Designing a minibinder for a Segatella copri glycosyltransferase

An exposed β-strand beside a hydrophobic patch poses two chemical problems at once. Its backbone needs hydrogen-bond partners in the right register, while the aromatic and aliphatic side chains nearby need a close-fitting cover. Here a 65-residue minibinder faces such a site on a glycosyltransferase from Segatella copri. All structures and binding outcomes below are predictions, with no affinity measurements behind them.

Target sequence: MEKKKEEVTELTDYKWFCFNGEPFMMYVSHDNAEHATTDFFDMNYNRLPLRMKDPNSDNPPAKPKEFEEMREYAKVLSRHIPFLRVDFYVISHKVYFGELTFFHNAGFCKVKPDKWNIKLGKLVKL

Starting binder: MRSDSIKAYLELLRDLIERFLSGEESEEEYESEAEKLGFRARAEINDDGNVVRLRFFYTEPIRER

In silico complex, binder last:
Amino acid sequence: MEKKKEEVTELTDYKWFCFNGEPFMMYVSHDNAEHATTDFFDMNYNRLPLRMKDPNSDNPPAKPKEFEEMREYAKVLSRHIPFLRVDFYVISHKVYFGELTFFHNAGFCKVKPDKWNIKLGKLVKL
Amino acid sequence: MRSDSIKAYLELLRDLIERFLSGEESEEEYESEAEKLGFRARAEINDDGNVVRLRFFYTEPIRER
Repeated sequence: MEKKKEEVTELTDYKWFCFNGEPFMMYVSHDNAEHATTDFFDMNYNRLPLRMKDPNSDNPPAKPKEFEEMREYAKVLSRHIPFLRVDFYVISHKVYFGELTFFHNAGFCKVKPDKWNIKLGKLVKL
Repeated sequence: MRSDSIKAYLELLRDLIERFLSGEESEEEYESEAEKLGFRARAEINDDGNVVRLRFFYTEPIRER
């Protein structure tokens, strides 16, 4: 979708769940020819015990150098929005805008176990 | 210091997006102001008329704004 640089570099997509200026968790997916993994992290970069369709990785990704940079951007971008997912791309250690996803009726992707869907829903304040 | 100027840029960007989402800005006004801020984002709108997604195109790294 976005133009890829001609260099041999990896593009990593970081998706941040934010509630009225407060980033709550971030997830990152890894895909190889055989399978995909997705890992969720809190704001202290501790892996959270939840998953979507894809399993968690046996070797979770290290905290990106750009974590705090992205967190600060997500804070500003999500202010006064009850529930916003902020996606950033990181290419060659530089942060790019990706996508903003607005959840009007808590219609976000389901995670497991279900207590996390309930917890996330309760963070939405209208 | 640099984070302060980036924060100011993000505030301008978010304010413009809010005005667009609320209907305060026409699509033409939004596009003109977005170009001045150095970004373009396409909206996906649901059947109720609410923006559900903004996808960014042709961006430079945020820190270089």

In the starting model, the binder's second strand pairs with target G98, L100 and F102. Its first helix lies across target Y73, V76, L77 and F97, and its tail runs past target K94, V95 and Y96. Every target residue named here is numbered 69 or above, so lower numbers always belong to the binder. Each design is built from, and compared with, the best one so far, called the working design.

1. Y58N replaces a binder loop tyrosine that has no lasting contact with the target. The result is a predicted gain, and this becomes the working design. The asparagine makes no lasting contact either, so the interface offers no explanation. An effect on the loop's own shape is possible.

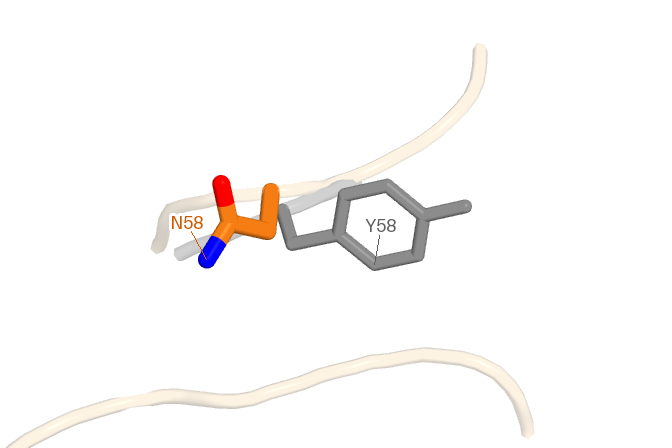
Y58N, with no target residue near enough to draw; close-ups show the old side chain in gray, the new one in orange and target residues in blue. These views use one predicted model apiece and draw its polar contacts as dashes; only those that persist from model to model count as bonds in the text.

2. P61V changes the tail proline that rests against target K94 and Y96. The design is expected to be a much weaker binder. Valine reaches Y73, V95, Y96 and F97, but its neighbor I62 loses F88 and its backbone hydrogen bond to V95. Proline restricts backbone rotation, and it may be what holds I62 in position.

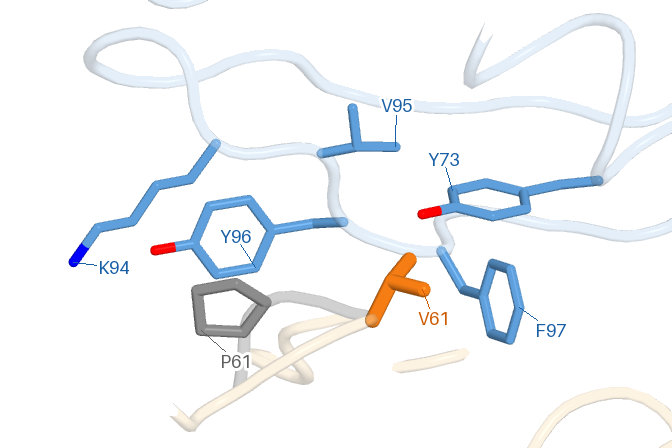
P61V with target Y73, K94, V95, Y96 and F97.

3. I6F/D48Y/V52I alters a helix residue touching target Y73, a loop residue with no stable target contact, and a strand residue whose backbone pairs with F102. The combination is computed to be unfavorable. F6 and I52 keep the old contacts and Y48 adds none, while binder R14 gains V76 and Y9 leaves F97. The extra bulk buys little, though no one substitution can be blamed.

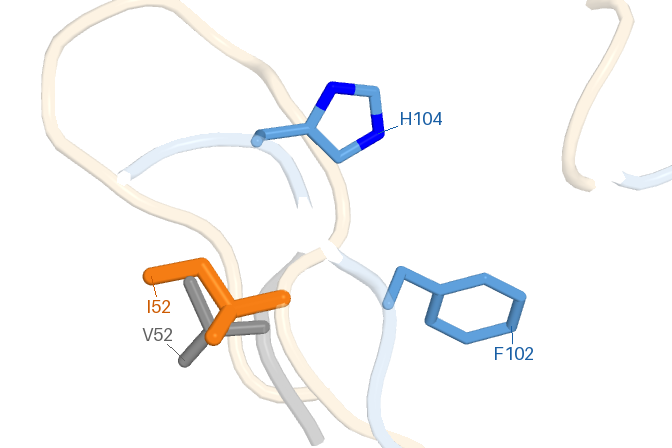
V52I beside target F102 and H104.

4. L10M changes a leucine in the first helix that covers target Y73, V76 and F97. It is predicted to stabilize the complex and joins the working design. Methionine contacts Y73, L77 and F97, and binder R14 now touches V76 and hydrogen-bonds to its backbone. A flexible, unbranched side chain probably fits this hydrophobic patch better and lets the helix settle against it.

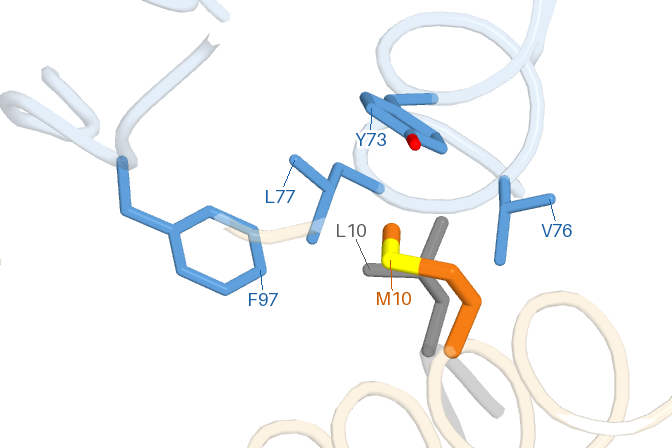
L10M among target Y73, V76, L77 and F97.

5. I6L moves the branch point of the side chain that meets target Y73. This brings a large predicted loss. Leucine still meets Y73 and binder L13 gains L77, but Y9 loses F97 and R14 loses its hydrogen bonds to the backbone of V76 and L77. Even an isomer, it seems, can shift how the whole helix sits.

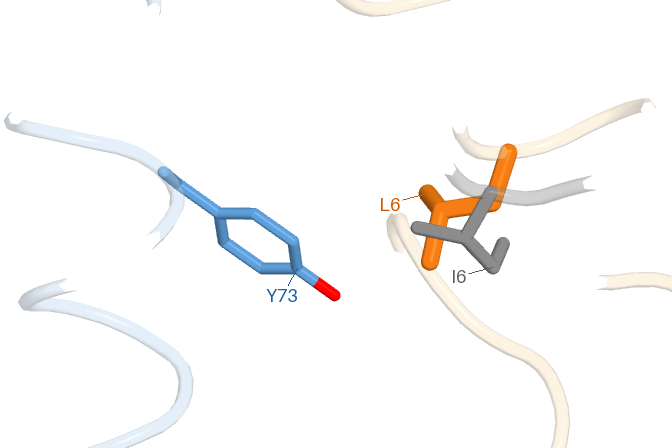
I6L next to target Y73.

6. V51W enlarges a loop valine that touches target F102 and hydrogen-bonds to H104 through its backbone. The substitution is computed to be strongly unfavorable. Tryptophan lies against T101 and F103 instead, and binder N50 now makes a backbone bond to H104. The indole is probably too large for valine's place and forces the loop to rearrange.

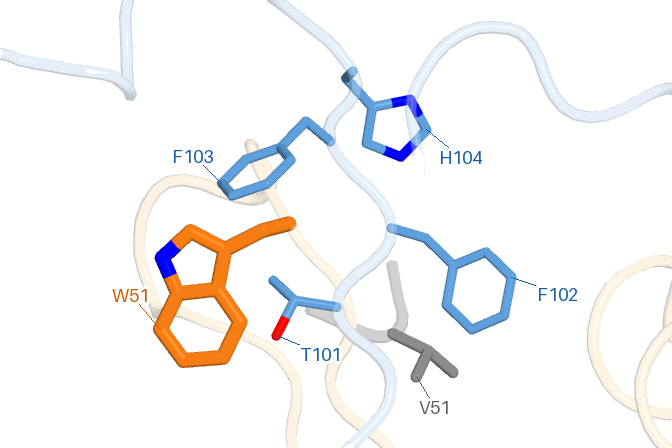
V51W with target T101, F102, F103 and H104, the old binder laid onto the new pose.

7. R14H replaces a helix arginine that lies along target V76, L77 and R79 and hydrogen-bonds to the backbone of all three. The complex is predicted to be greatly destabilized. Histidine touches the same residues but keeps only the bond to R79. Its short ring likely cannot span several backbone carbonyls as arginine can, and new contacts from binder L13, I17 and E18 do not appear to compensate.

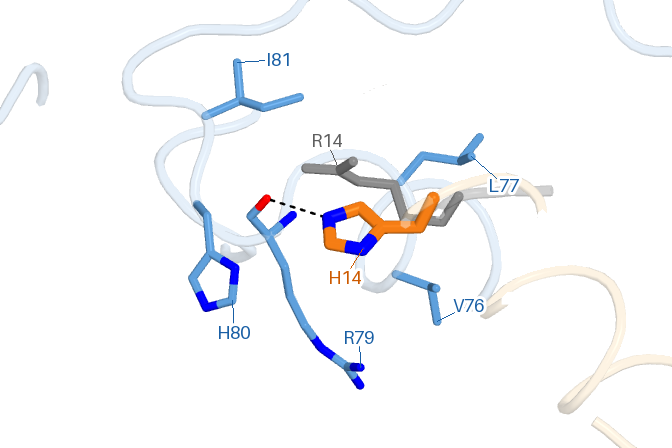
R14H with target V76, L77, R79, H80 and I81.

8. R14H/V52I/P61V touches three parts of the interface: the arginine bonded to target V76, L77 and R79, the valine paired with F102, and the proline against K94 and Y96. A much weaker binder is expected. The modelling yields no reliable bound arrangement, so new contacts cannot be read, but two of these substitutions have already been costly alone.

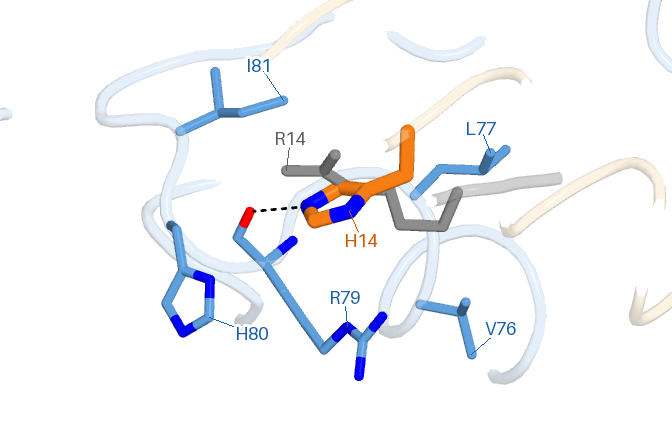
R14H shown with target V76, L77, R79, H80 and I81.

9. R14H/L54I/E60P changes the same arginine, a strand leucine that pairs with target L100 and contacts L100 and F102, and a glutamate that only grazes Y96. The predicted loss is large. I54 and P60 keep their predecessors' contacts, while H14 hydrogen-bonds only to R79 and binder Y9 leaves F97. The missing bonds to V76 and L77 may again matter, though the three effects cannot be separated.

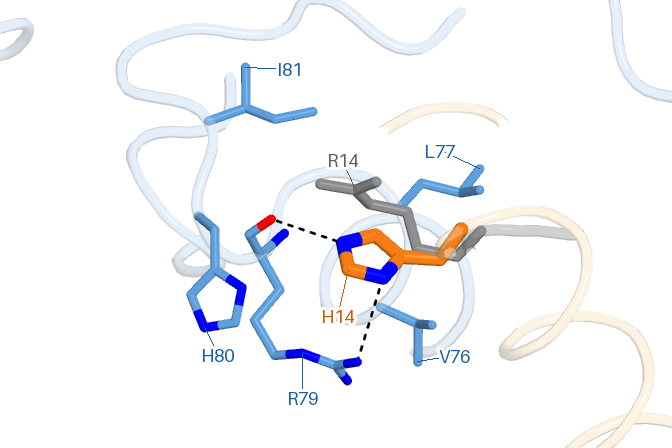
R14H near target V76, L77, R79, H80 and I81.

10. P61V again replaces the proline beside target K94 and Y96, now with M10 present. It is predicted to destabilize the complex severely. Valine contacts Y73, V95, Y96 and F97 and makes its own backbone bond to V95, a role belonging to I62 in the working design. Far away, binder N50 and V51 lose their contacts with H104. A shifted tail may unsettle the whole pose.

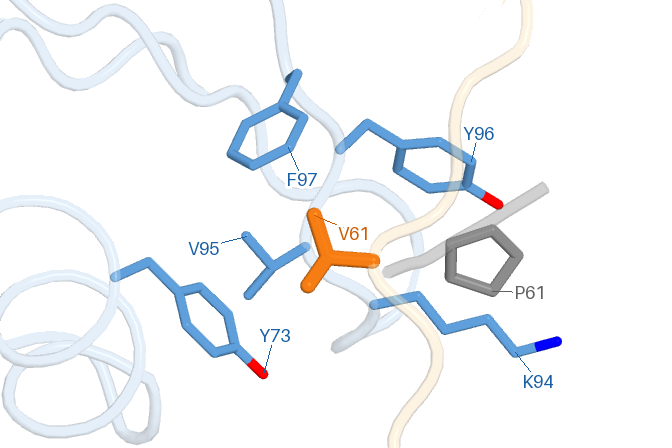
P61V among target Y73, K94, V95, Y96 and F97.

11. L13F/R14H/L54I changes the helix leucine touching target F97, the arginine bonded to V76, L77 and R79, and the strand leucine against L100 and F102. This design is expected to be a stronger binder, and all three substitutions carry forward. F13 contacts L77, H14 keeps the bond to R79's backbone, and I54 preserves the strand pairing. Binder F39 gains F97 as Y9 leaves it, E18 reaches H80, and F56 reaches E99. The larger ring at 13 may repack the helix in a way that suits histidine, but L13F is never tested alone, so the credit belongs to the set.

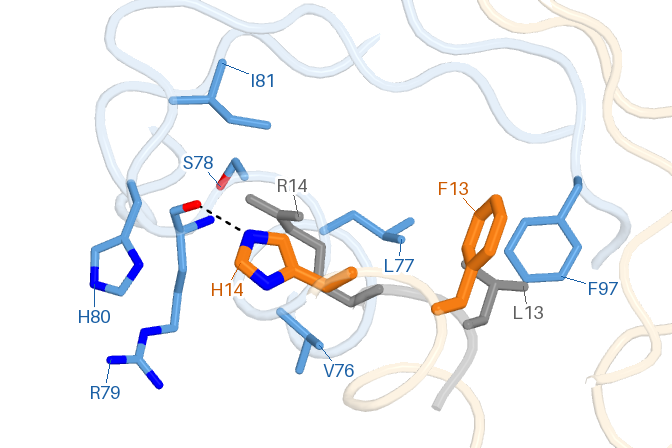
L13F and R14H with target V76, L77, S78, R79, H80, I81 and F97.

12. S32R puts a long, positive side chain on the binder's second helix, where serine has no persistent target contact. It is computed to be highly unfavorable. Arginine finds no partner either, and the salt bridge from binder R63 to target E69 disappears. The contacts do not explain how so remote a change does this.

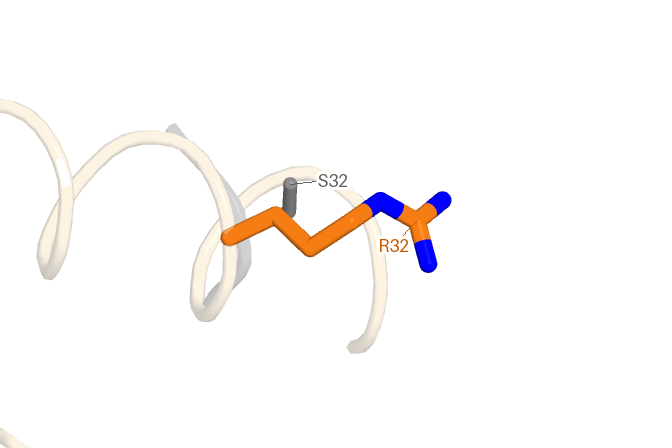
S32R, with no target residue close enough to draw.

13. H14E/E18R/I62S replaces the histidine against target V76, L77 and R79, the glutamate hydrogen-bonded to H80, and the isoleucine nestled among Y73, F88, V95, Y96 and F97. A large predicted loss follows. E14 retains only V76, R18 and S62 have no stable contacts, and binder R63 loses E69. Small, polar serine is a poor filler for an aromatic pocket, although the helix changes could be just as costly.

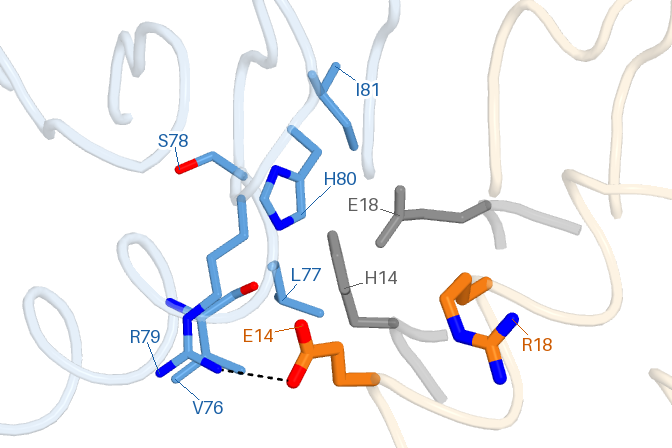
H14E and E18R with target V76, L77, S78, R79, H80 and I81.

14. E18M/F39L/P61V changes the glutamate bonded to target H80, the loop phenylalanine touching F97, and the proline at K94 and Y96. The design is expected to be a weaker binder. M18 contacts H80 and I81, and L39 keeps F97. V61 reaches into the pocket around F88 while I62 loses F88 and Y96, and the R55 salt bridge to target E99 breaks. Valine again seems to displace its neighbor.

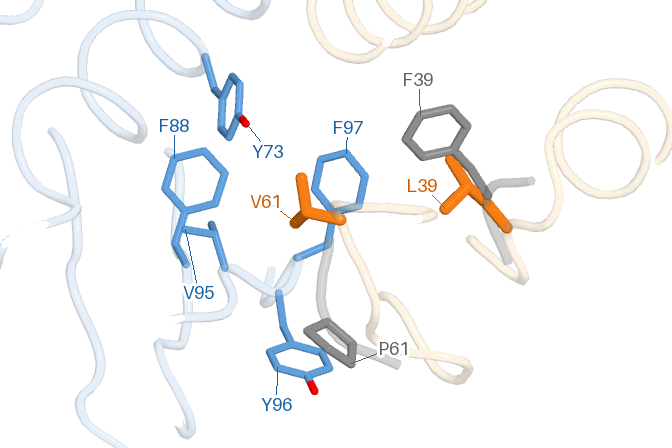
P61V and F39L with target Y73, F88, V95, Y96 and F97, the old binder laid onto the new pose.

15. E18M/F39L/V52I repeats the changes to the residues facing target H80 and F97, this time with the valine that pairs with F102. Predicted binding is essentially unchanged, and the working design stays as it is. M18 trades a hydrogen bond for contact with I81, while L39 and I52 keep the old interactions. This points toward P61V as the liability in design 14, though V52I also differs between the two.

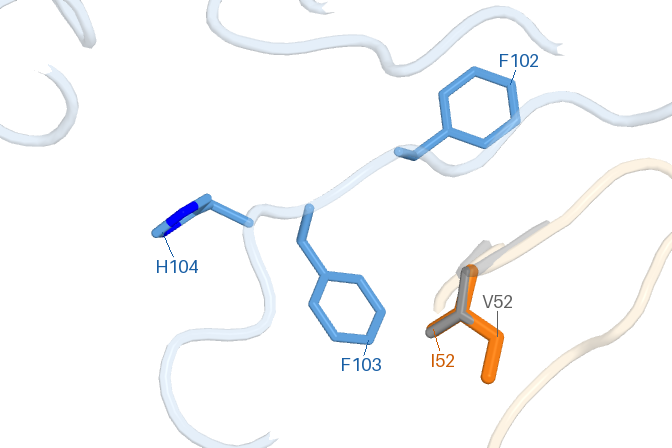
V52I with target F102, F103 and H104.

16. I6L/L21R/E60P alters two residues that just brush target Y73 and Y96, and a helix leucine covering I81 and F102. Together they are predicted to destabilize the complex greatly. L6 engages Y73 and P60 stays peripheral, but R21 keeps only F102. Binder F13 loses L77, and N50 and V51 lose H104. A charge probably suits the hydrophobic site at 21 poorly, and I6L has already been costly alone.

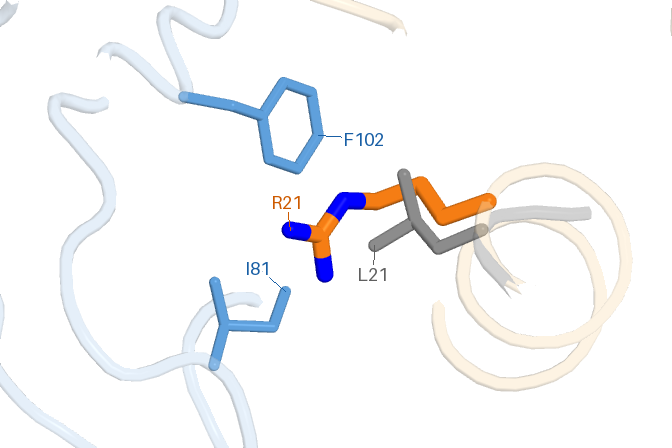
L21R beside target I81 and F102.

17. V52I/T59S/P61V changes the valine paired with target F102, a threonine skimming Y96, and the proline against K94 and Y96. The outcome is a predicted loss. I52 holds its pairing and S59 reaches F97, but V61 has no lasting contact and I62 loses its backbone bond to V95. This is consistent with a tail that needs proline to stay in register.

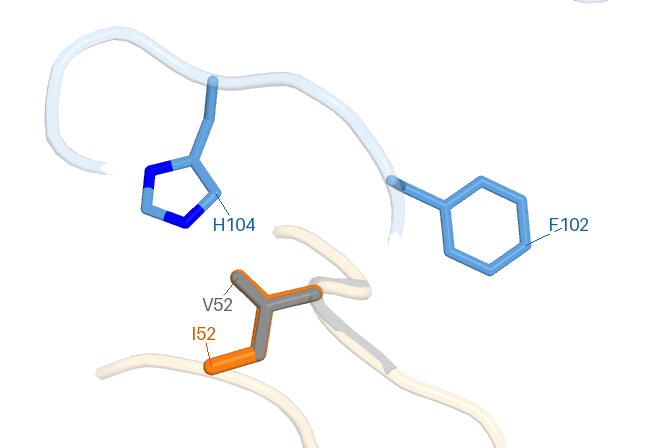
V52I next to target F102 and H104.

18. E11F/I17L/R63W replaces a glutamate at the fringe of target V76, an isoleucine touching F102, and the arginine that forms a salt bridge with E69. The set is computed to be unfavorable. F11 contacts V76 and R79, and L17 adds L100, but W63 only skims E69 and Y73, and binder N50 and V51 lose H104. The added hydrophobic contact may not repay the lost polar interactions.

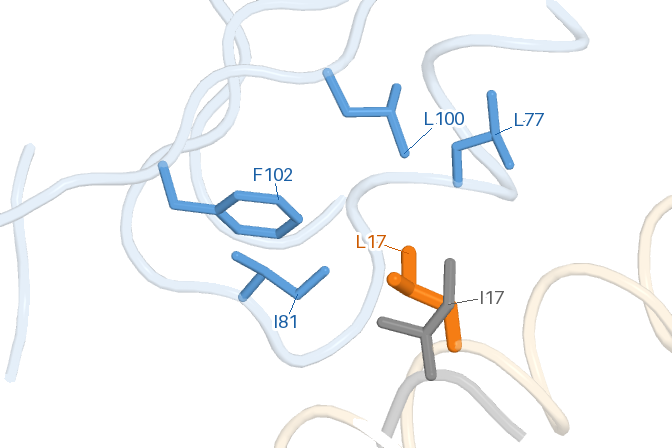
I17L among target L77, I81, L100 and F102.

19. M10I/F56Q/P61A changes the methionine covering target Y73, V76, L77 and F97, the phenylalanine that lies along F97 to L100 and pairs with G98, and the tail proline at K94 and Y96. A far weaker binder is expected. I10 keeps all four contacts, but Q56 makes only glancing ones and loses the G98 pairing. A61 holds just Y96, and I62 loses F88. Removing an aromatic ring and loosening the tail could both contribute.

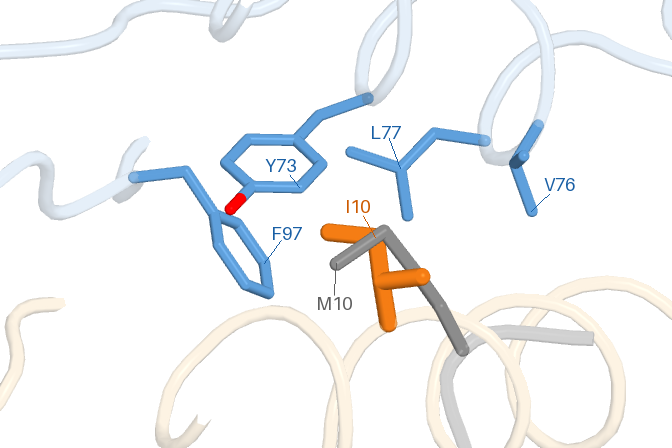
M10I with target Y73, V76, L77 and F97.

The best overall is design 11, which carries L10M/L13F/R14H/L54I/Y58N. It is expected to be a much stronger binder than the starting sequence, and its interface is modelled with confidence.

Final binder: MRSDSIKAYMELFHDLIERFLSGEESEEEYESEAEKLGFRARAEINDDGNVVRIRFFNTEPIRER

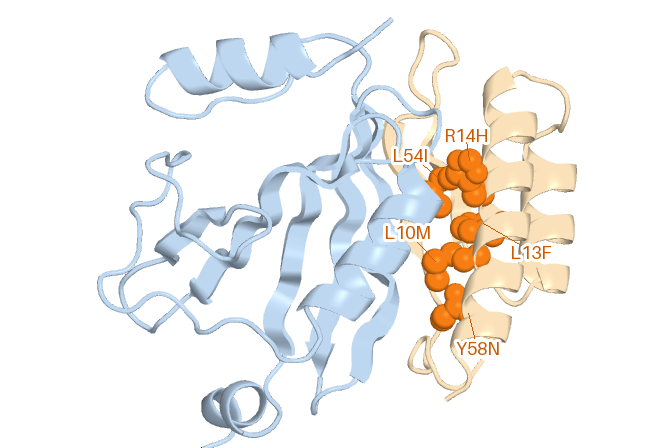
The final complex, with the target in pale blue, the binder in pale orange and side chains that differ from the start as orange spheres.

The predictions favor a binder that pairs its backbone with target G98, L100 and F102 through positions 56, 54 and 52, and covers the neighboring surface with hydrophobic side chains. In the best design these are F56 and I54 on the strand, a compact V51 beside it, and I17 and L21 over target F102. The patch formed by target Y73, V76, L77 and F97 favors flexible methionine at 10. Position 14 offers a hydrogen bond to the target backbone near R79, with histidine preferred over arginine only in the company of F13 and I54.

In the tail, the models favor proline at 61 followed by a hydrophobic I62, which fills the pocket around target F88 and pairs with V95. Charged residues line the rim: binder R53 and R55 meet target E99, R63 meets E69, and E64 meets K94. Positions 18, 39 and 52 appear to tolerate modest changes, at least in combination.

The predictions argue against replacing P61, putting a bulky ring at 51, leucine at 6 or arginine at 32. With less certainty, since these changes came in groups, they also disfavor polar or charged side chains at 21, 56 and 62. Extra contacts at one position are a poor guide when they cost a neighbor its place.